The target is a DUF493 domain-containing protein from Flavobacteriia, with the sequence: MSEENKNQEQKTEEFYIKLKEELNKVEEFPKDFTYKFILPTDNQKIAELKKVFDGARAQFQNRESKNGKYTSITAVIYALDADQVIHYYKKAGEIEGIIML

The starting nanobody (VHH), numbered sequentially along the chain, is: QLQLVESGGGLVQAGGSLRLSCTASGFALLMGWFRQGPGKEREFVASISGSRGTTYYADSVKGRFTISRDNAKNTLYLQMNSLKSEDTAVYYCAAWRPARSSDLNEPDYWGKGTRVTVSS

Folding the sequences together gives this model.
Amino acid sequence: MSEENKNQEQKTEEFYIKLKEELNKVEEFPKDFTYKFILPTDNQKIAELKKVFDGARAQFQNRESKNGKYTSITAVIYALDADQVIHYYKKAGEIEGIIML
Amino acid sequence: QLQLVESGGGLVQAGGSLRLSCTASGFALLMGWFRQGPGKEREFVASISGSRGTTYYADSVKGRFTISRDNAKNTLYLQMNSLKSEDTAVYYCAAWRPARSSDLNEPDYWGKGTRVTVSS
């Protein structure tokens, strides 16, 4: 593993530690948790994102932007705790070009 | 409540460079910059994800501006090179928070802005 990849993995993990802390401050689990994602309109990338949630029985709603260049995807899961929420953020975050809101 | 404080604005000649900073008081999934030029609507400039540092740029600034962030310091940067008079604007730091129903064009939090004037 290159030094650059090792540094990026450490930065990514530190980010998710902070995200977990924030989620535990503002949310009471279990609850229905809503993710919002934006991707370039690309059926393959949208399918990749939906596959991330195969184990979660997620409910999806898609909406294309005005010019059709981007697709907004809302995913709702019944989340048991912040760790479950983070699991799906981590997997979704690996998709090239994804914006997580 | 998230607070965003920008700095680094000023007067610069066309072709010059300027670096903006924004310090956030807490966590954000996505951070970015918007700007509002004289007589114009506020427009997106750039954003950067906190997770993997993925960047997104408006077409008008691609290749000239570089966004970056330091998650440990909760600080966002915008390096602006090859500045043009059209880049004259108030630049706003922006942040999106997790679990909020927000639009990409409607950040949850805004800074007060920092003025950049590019003279010809």

All structures and outcomes below are computed predictions, and none has been checked by experiment.

L30V with R52N versus the starting nanobody: equivalent in predicted binding. V30 keeps the leucine's contacts with target I99 and L101, so this nonpolar patch appears to accept a shorter side chain. Binder position 52 only grazes the target, whether as arginine or asparagine. The starting sequence remains the working design.

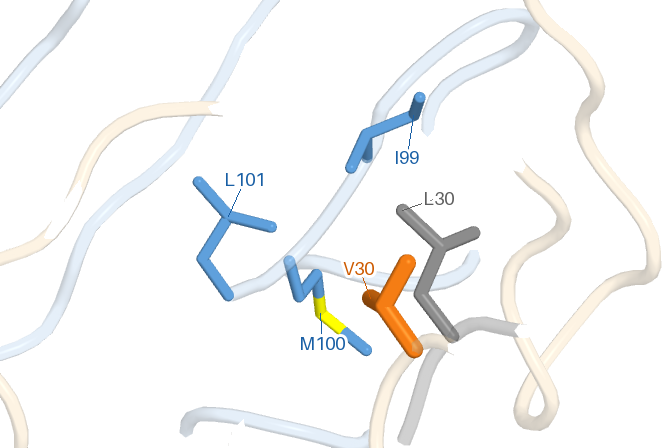
L30V beside target I99, M100 and L101, with the old side chain in gray, the new one in orange and target residues in blue. Here and below, any dashes link polar atoms that lie close in one sampled model; the discussion ignores those that don't recur across predictions.

As for L29F, A99G and S102D together, the binder is predicted to bind about as well as before. F29 meets the same target residues as the leucine: F15, L19, Y89, M100 and L101. G99 gives up contact with target F33, while D102 gains a salt bridge to target R63. Gains and losses may cancel, and the mutant is not kept.

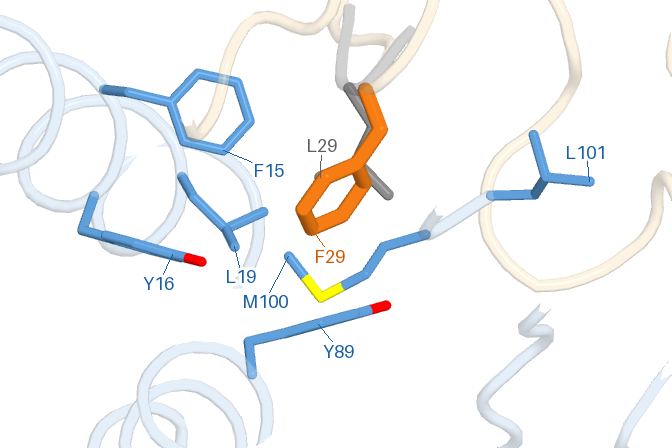
L29F among target F15, Y16, L19, Y89, M100 and L101.

When A99G is introduced alone, the modelled complex is much tighter. The alanine rests against target F33, whereas the glycine only brushes it and nearby E27, T34 and Y89. Elsewhere, binder S49 gains contact with target I99 and a hydrogen bond to the backbone of target M100. Removing the methyl group may let the loop settle differently, improving the fit at other positions. A99G enters the working design.

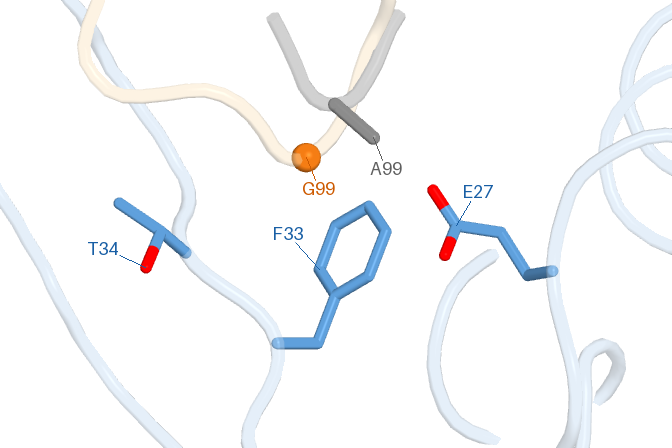
A99G near target E27, F33 and T34.

The binder is next changed by G26A, L30W and L104F, and a large impairment of binding is predicted. W30 still meets target I99 and L101, F104 still meets target I38, and binder position 26 stays peripheral. Binder S49, T54 and N71 all lose contacts, however. The bulkier rings may push the surfaces apart, although no single change can be blamed. The mutant is dropped.

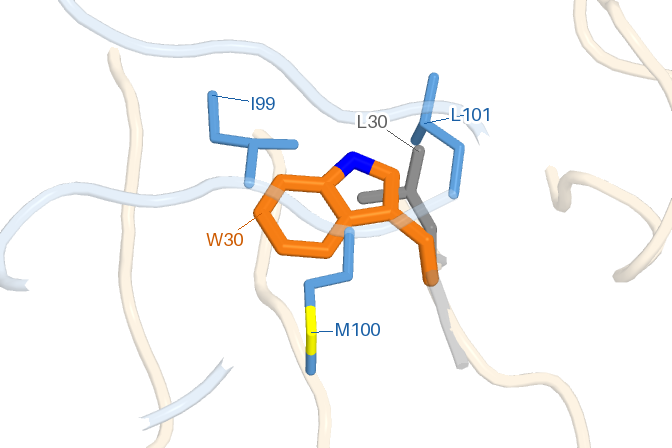
L30W beside target I99, M100 and L101.

The mutant carrying Y56R and G99I is set against the working design, and its computed binding is far inferior. R56 hydrogen-bonds to target Y70 but lacks the aromatic ring that lay against target Y70 and I99. The new isoleucine finds no stable partner, and binder S49 loses its hold on target I99 and M100. Either change could be responsible, and neither is kept.

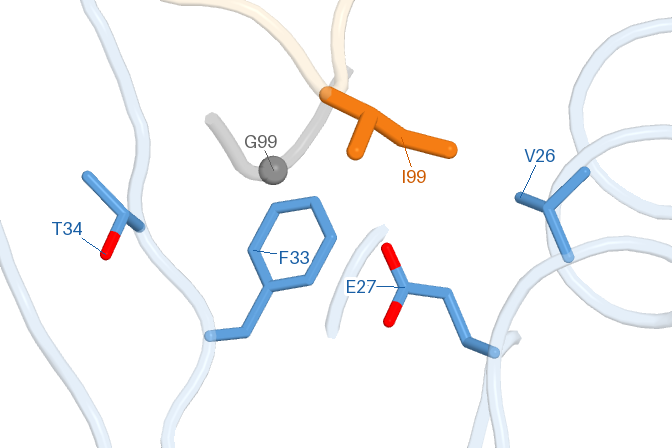
G99I near target V26, E27, F33 and T34.

S51F with S101Y is expected to leave the binder much less able to bind the target. F51 trades the serine's contact with target T12 for Y16, G93 and M100, and Y101 leans on target K36. Meanwhile, contacts made by binder S49, T54 and N71 are lost or rearranged, suggesting that the larger residues fit at their neighbors' expense. The working design stands.

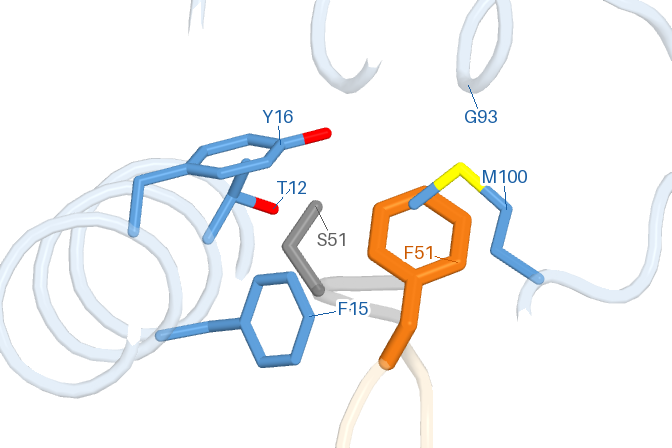
S51F among target T12, F15, Y16, G93 and M100.

F27D versus the working design: weaker predicted binding. The phenylalanine lies along a target helix at F15, K18 and L19. The aspartate forms a salt bridge with K18 but leaves the other two, and the charge pair apparently does not repay the lost nonpolar contact. Binder F27 is retained.

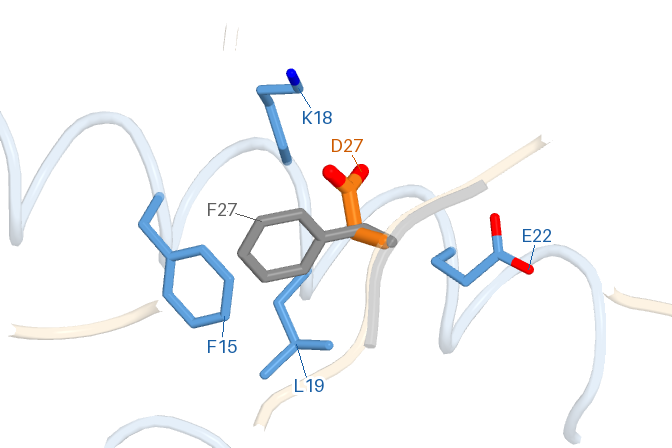
F27D beside target F15, K18, L19 and E22.

As for G99S, the binder ends up binding worse in the prediction. The serine touches target F33 and hydrogen-bonds to target E27, but the salt bridge between binder R97 and that same glutamate disappears. Taken with the alanine and isoleucine results, this suggests that the loop sits best without a side chain here. The glycine stays.

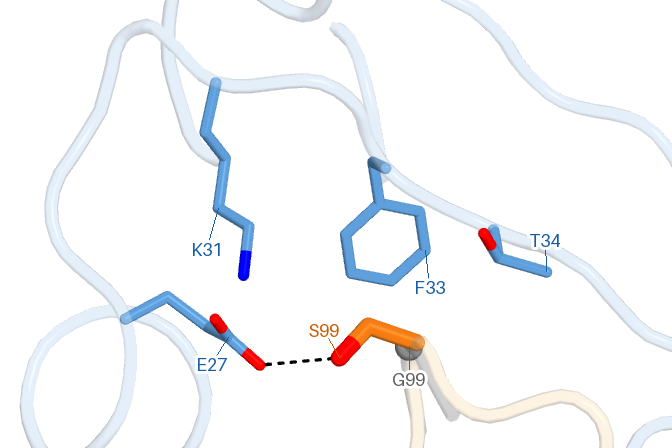
G99S near target E27, K31, F33 and T34.

When S102D is introduced alone, the predicted complex is weaker. The aspartate exchanges a backbone hydrogen bond to target K36 for a salt bridge with target R63 and a hydrogen bond to target S72. Binder S49 lets go of target I99 and M100, and binder T54 of target G97, so the new bonds may pull the binder out of position. The change is discarded.

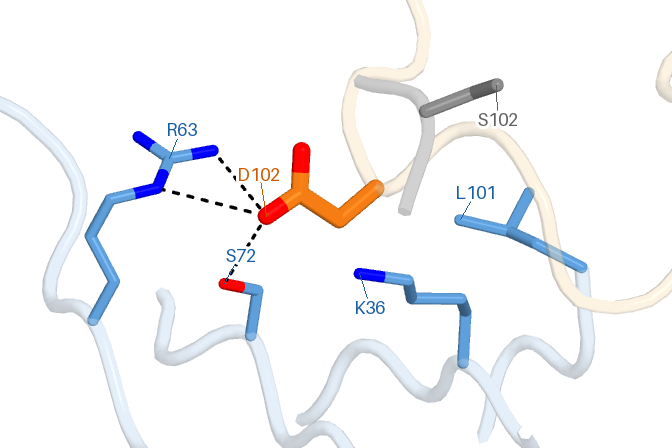
S102D near target K36, R63, S72 and L101, with the old binder laid onto the new pose.

The binder is changed by T54Y and D103S, and what follows is a predicted enhancement of binding. The tyrosine loses the threonine's hydrogen bond to the backbone of target I98 but spreads across the target loop from I95 to I98. Binder Y56 also gains a hydrogen bond to the backbone of target G97. S103 gives up salt bridges with target K36 and R63. The broader loop contact plausibly outweighs that loss, though neither change is tested alone. Both join the working design.

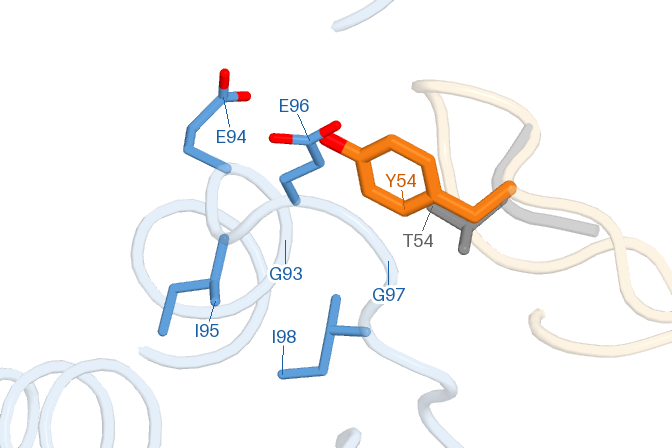
T54Y along target residues G93 to I98.

The mutant with F27D, S51V and Y54N is compared with the working design, and its modelled binding is far inferior. D27 again abandons target F15 and L19. V51 has no hydroxyl to offer target T12, though its backbone bonds there, and N54 scarcely reaches the loop that the tyrosine covered. Losing both aromatic surfaces is a likely cause, and the mutant is set aside.

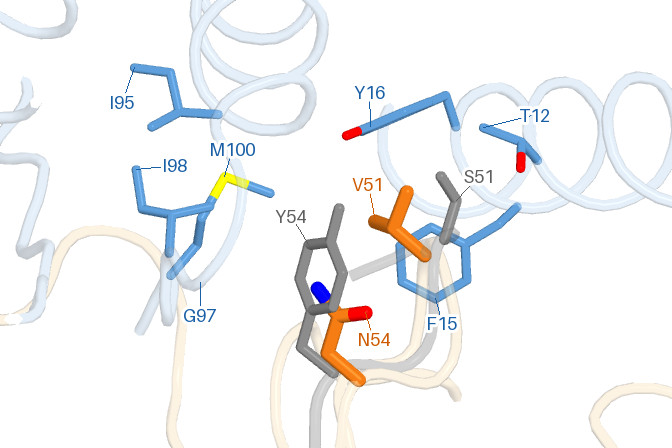
S51V and Y54N with target T12, F15, Y16, I95, G97, I98 and M100.

S49R, Y54F and S102G together are predicted to leave the binder far less able to bind. R49 hydrogen-bonds to the target backbone at G93 instead of M100, and F54 comes away from target I95 to I98. G102 gains a backbone hydrogen bond to target K36. The long arginine may displace the ring, or the tyrosine hydroxyl may matter; this mutant cannot distinguish the two. It is not carried forward.

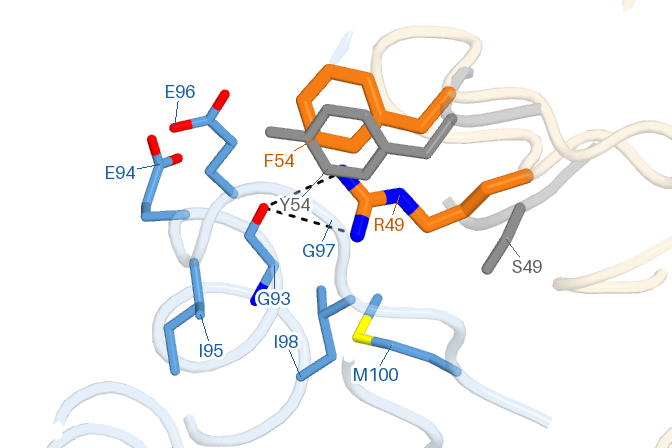
Y54F and S49R with target G93 to I98 and M100.

L29F, R97L and S102D versus the working design: weaker computed binding. F29 adds contact with target L101, and D102 again pairs with target R63. L97, however, loses the arginine's salt bridge to target E27 and its hydrogen bond to the backbone of target V26, neither of which a leucine side chain can make. That loss may contribute, as may S102D, which was unfavorable alone. The working design is unchanged.

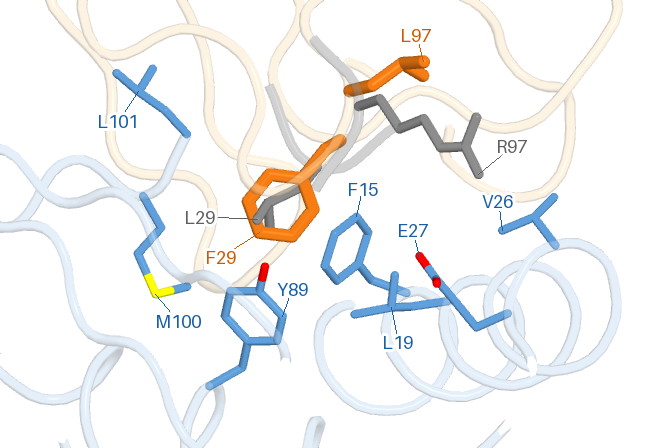
L29F and R97L with target F15, L19, V26, E27, Y89, M100 and L101.

As for F27Y, S51T and Y56S, the binder is expected to end up binding worse. Y27 preserves the phenylalanine's contacts. T51 still touches target T12 but no longer hydrogen-bonds to it, and the short S56 loses target G97 and I99. A salt bridge from binder R52 to target E94 also breaks. The contacts point more toward binder positions 51 and 56 than 27, and all three changes are dropped.

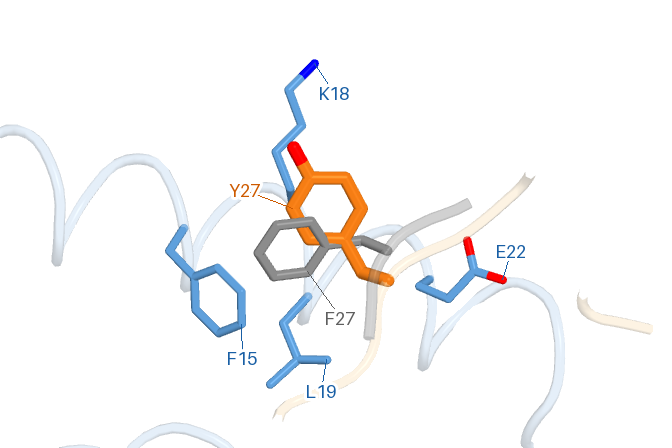
F27Y beside target F15, K18, L19 and E22.

When F27H, S101T and S103R are introduced, the complex is predicted to be tighter. H27 keeps a ring against target F15, K18 and L19, extends to E22, and hydrogen-bonds to the backbone of F15. Binder S51 gains hydrogen bonds to target Q8 and the backbone of T12. T101 stays marginal, and R103 sits near the like-charged target R63, which does not explain a gain. The polar ring is the likeliest contributor, although it is not isolated. All three changes enter the working design.

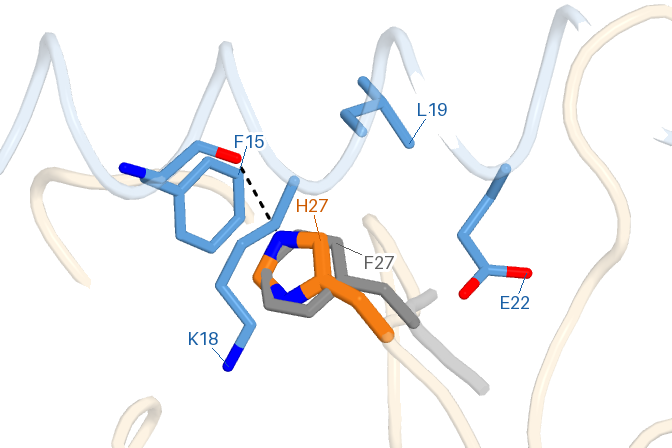
F27H beside target F15, K18, L19 and E22.

The binder is changed by S51E and T101I, and the predicted result is a severe impairment. E51 still hydrogen-bonds to target Q8 and T12, though no longer to the T12 backbone, and I101 hardly touches the target. Binder R52 loses target Q8 and E94, perhaps because an adjacent negative charge competes for the arginine. Neither change is adopted.

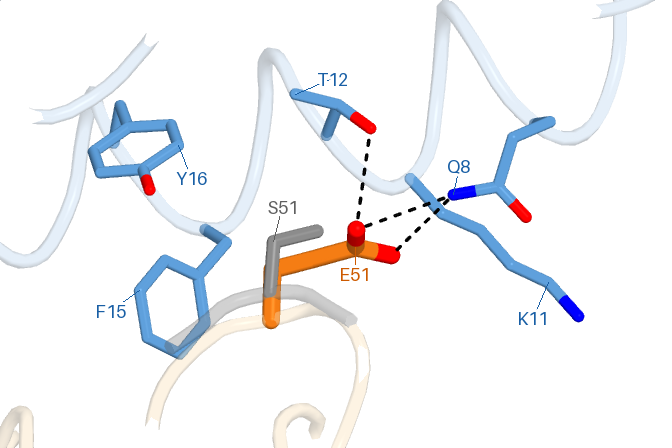
S51E near target Q8, K11, T12, F15 and Y16.

The mutant with L30V, S51L and P98R is set against the working design, and its predicted binding is far inferior. It cannot be placed reliably on the target, so no new contacts explain the result. In the working design, binder S51 hydrogen-bonds to target Q8 and T12, binder P98 rests on target Y89, and binder L30 meets target I99 and L101. L30V appeared tolerated earlier, which casts some suspicion on the other two. The mutant is discarded.

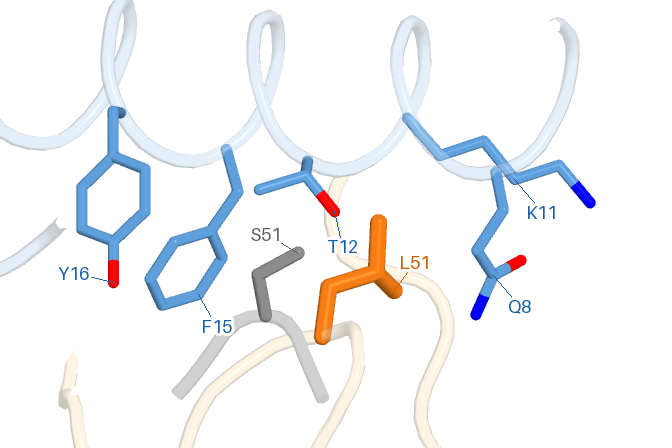
S51L near target Q8, K11, T12, F15 and Y16.

R52L is expected to leave the binder much less able to bind the target. Leucine keeps the contact with target Q8 but cannot form the salt bridge with target E94, and binder H27 loses its hydrogen bonds to target F15 and E22. The earlier mutant containing R52N was probably tolerated because the arginine had not yet engaged E94. The arginine stays.

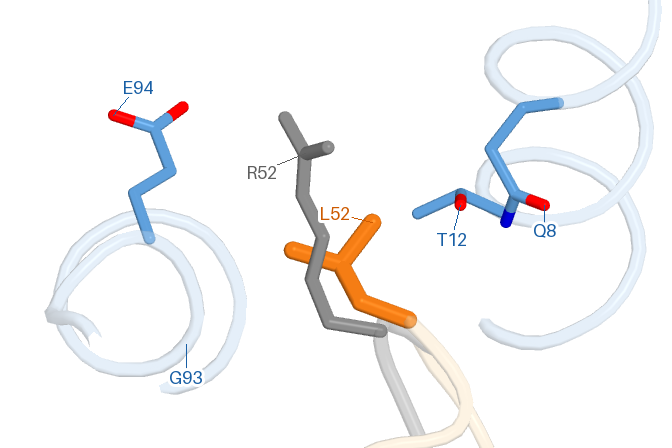
R52L near target Q8, T12, G93 and E94.

R52H versus the working design: much weaker predicted binding. Histidine touches target G93 and hydrogen-bonds to target E94, but the salt bridge is gone, and binder S49 and S51 lose hydrogen bonds. A shorter, mostly neutral side chain seems unable to stand in for arginine in this setting, and the change is not kept.

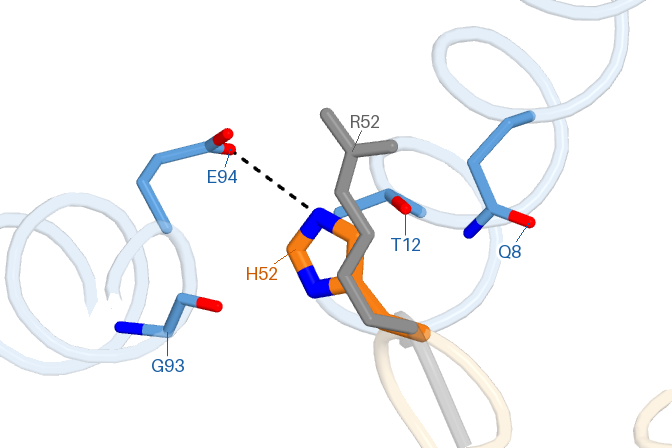
R52H near target Q8, T12, G93 and E94.

The best design overall carries F27H, T54Y, A99G, S101T and D103R relative to the start. It is predicted to bind far better than the starting nanobody, and its interface is modelled with confidence. Its sequence is: QLQLVESGGGLVQAGGSLRLSCTASGHALLMGWFRQGPGKEREFVASISGSRGYTYYADSVKGRFTISRDNAKNTLYLQMNSLKSEDTAVYYCAAWRPGRTSRLNEPDYWGKGTRVTVSS

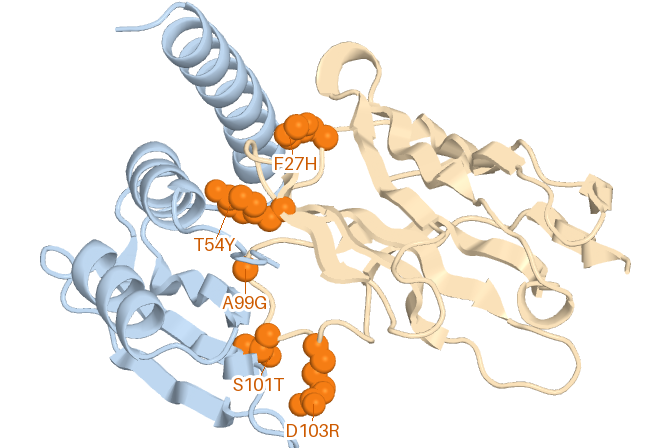
The whole final complex, with the target in pale blue, the binder in pale orange and the side chains that differ from the start as orange spheres.

The predictions favor a binder that covers both the target's helical face around F15 and L19 and its C-terminal loop from I95 to L101. Binder L29 bridges the two, with L30 and W96 adding nonpolar contact at the target's tail. Rings suit the flanks: histidine at binder position 27 along the helix, and tyrosines at 54 and 56 along the loop. Small hydroxyl side chains at binder positions 49 and 51 supply hydrogen bonds to the target M100 backbone and to target Q8 and T12, respectively. Binder R52 and R97 pair with target E94 and E27, and glycine at binder position 99 gives the clearest single gain.

The predictions disfavor a side chain at binder position 99, loss of the rings at 27, 54 or 56, and replacement of either arginine once its salt bridge has formed. Added bulk at 30, 49, 51 and 104 also fares poorly, though it is seen only alongside other changes. Aspartate at 27 or 102 makes a new salt bridge yet weakens predicted binding, so a new contact appears worthwhile only when the rest of the interface holds.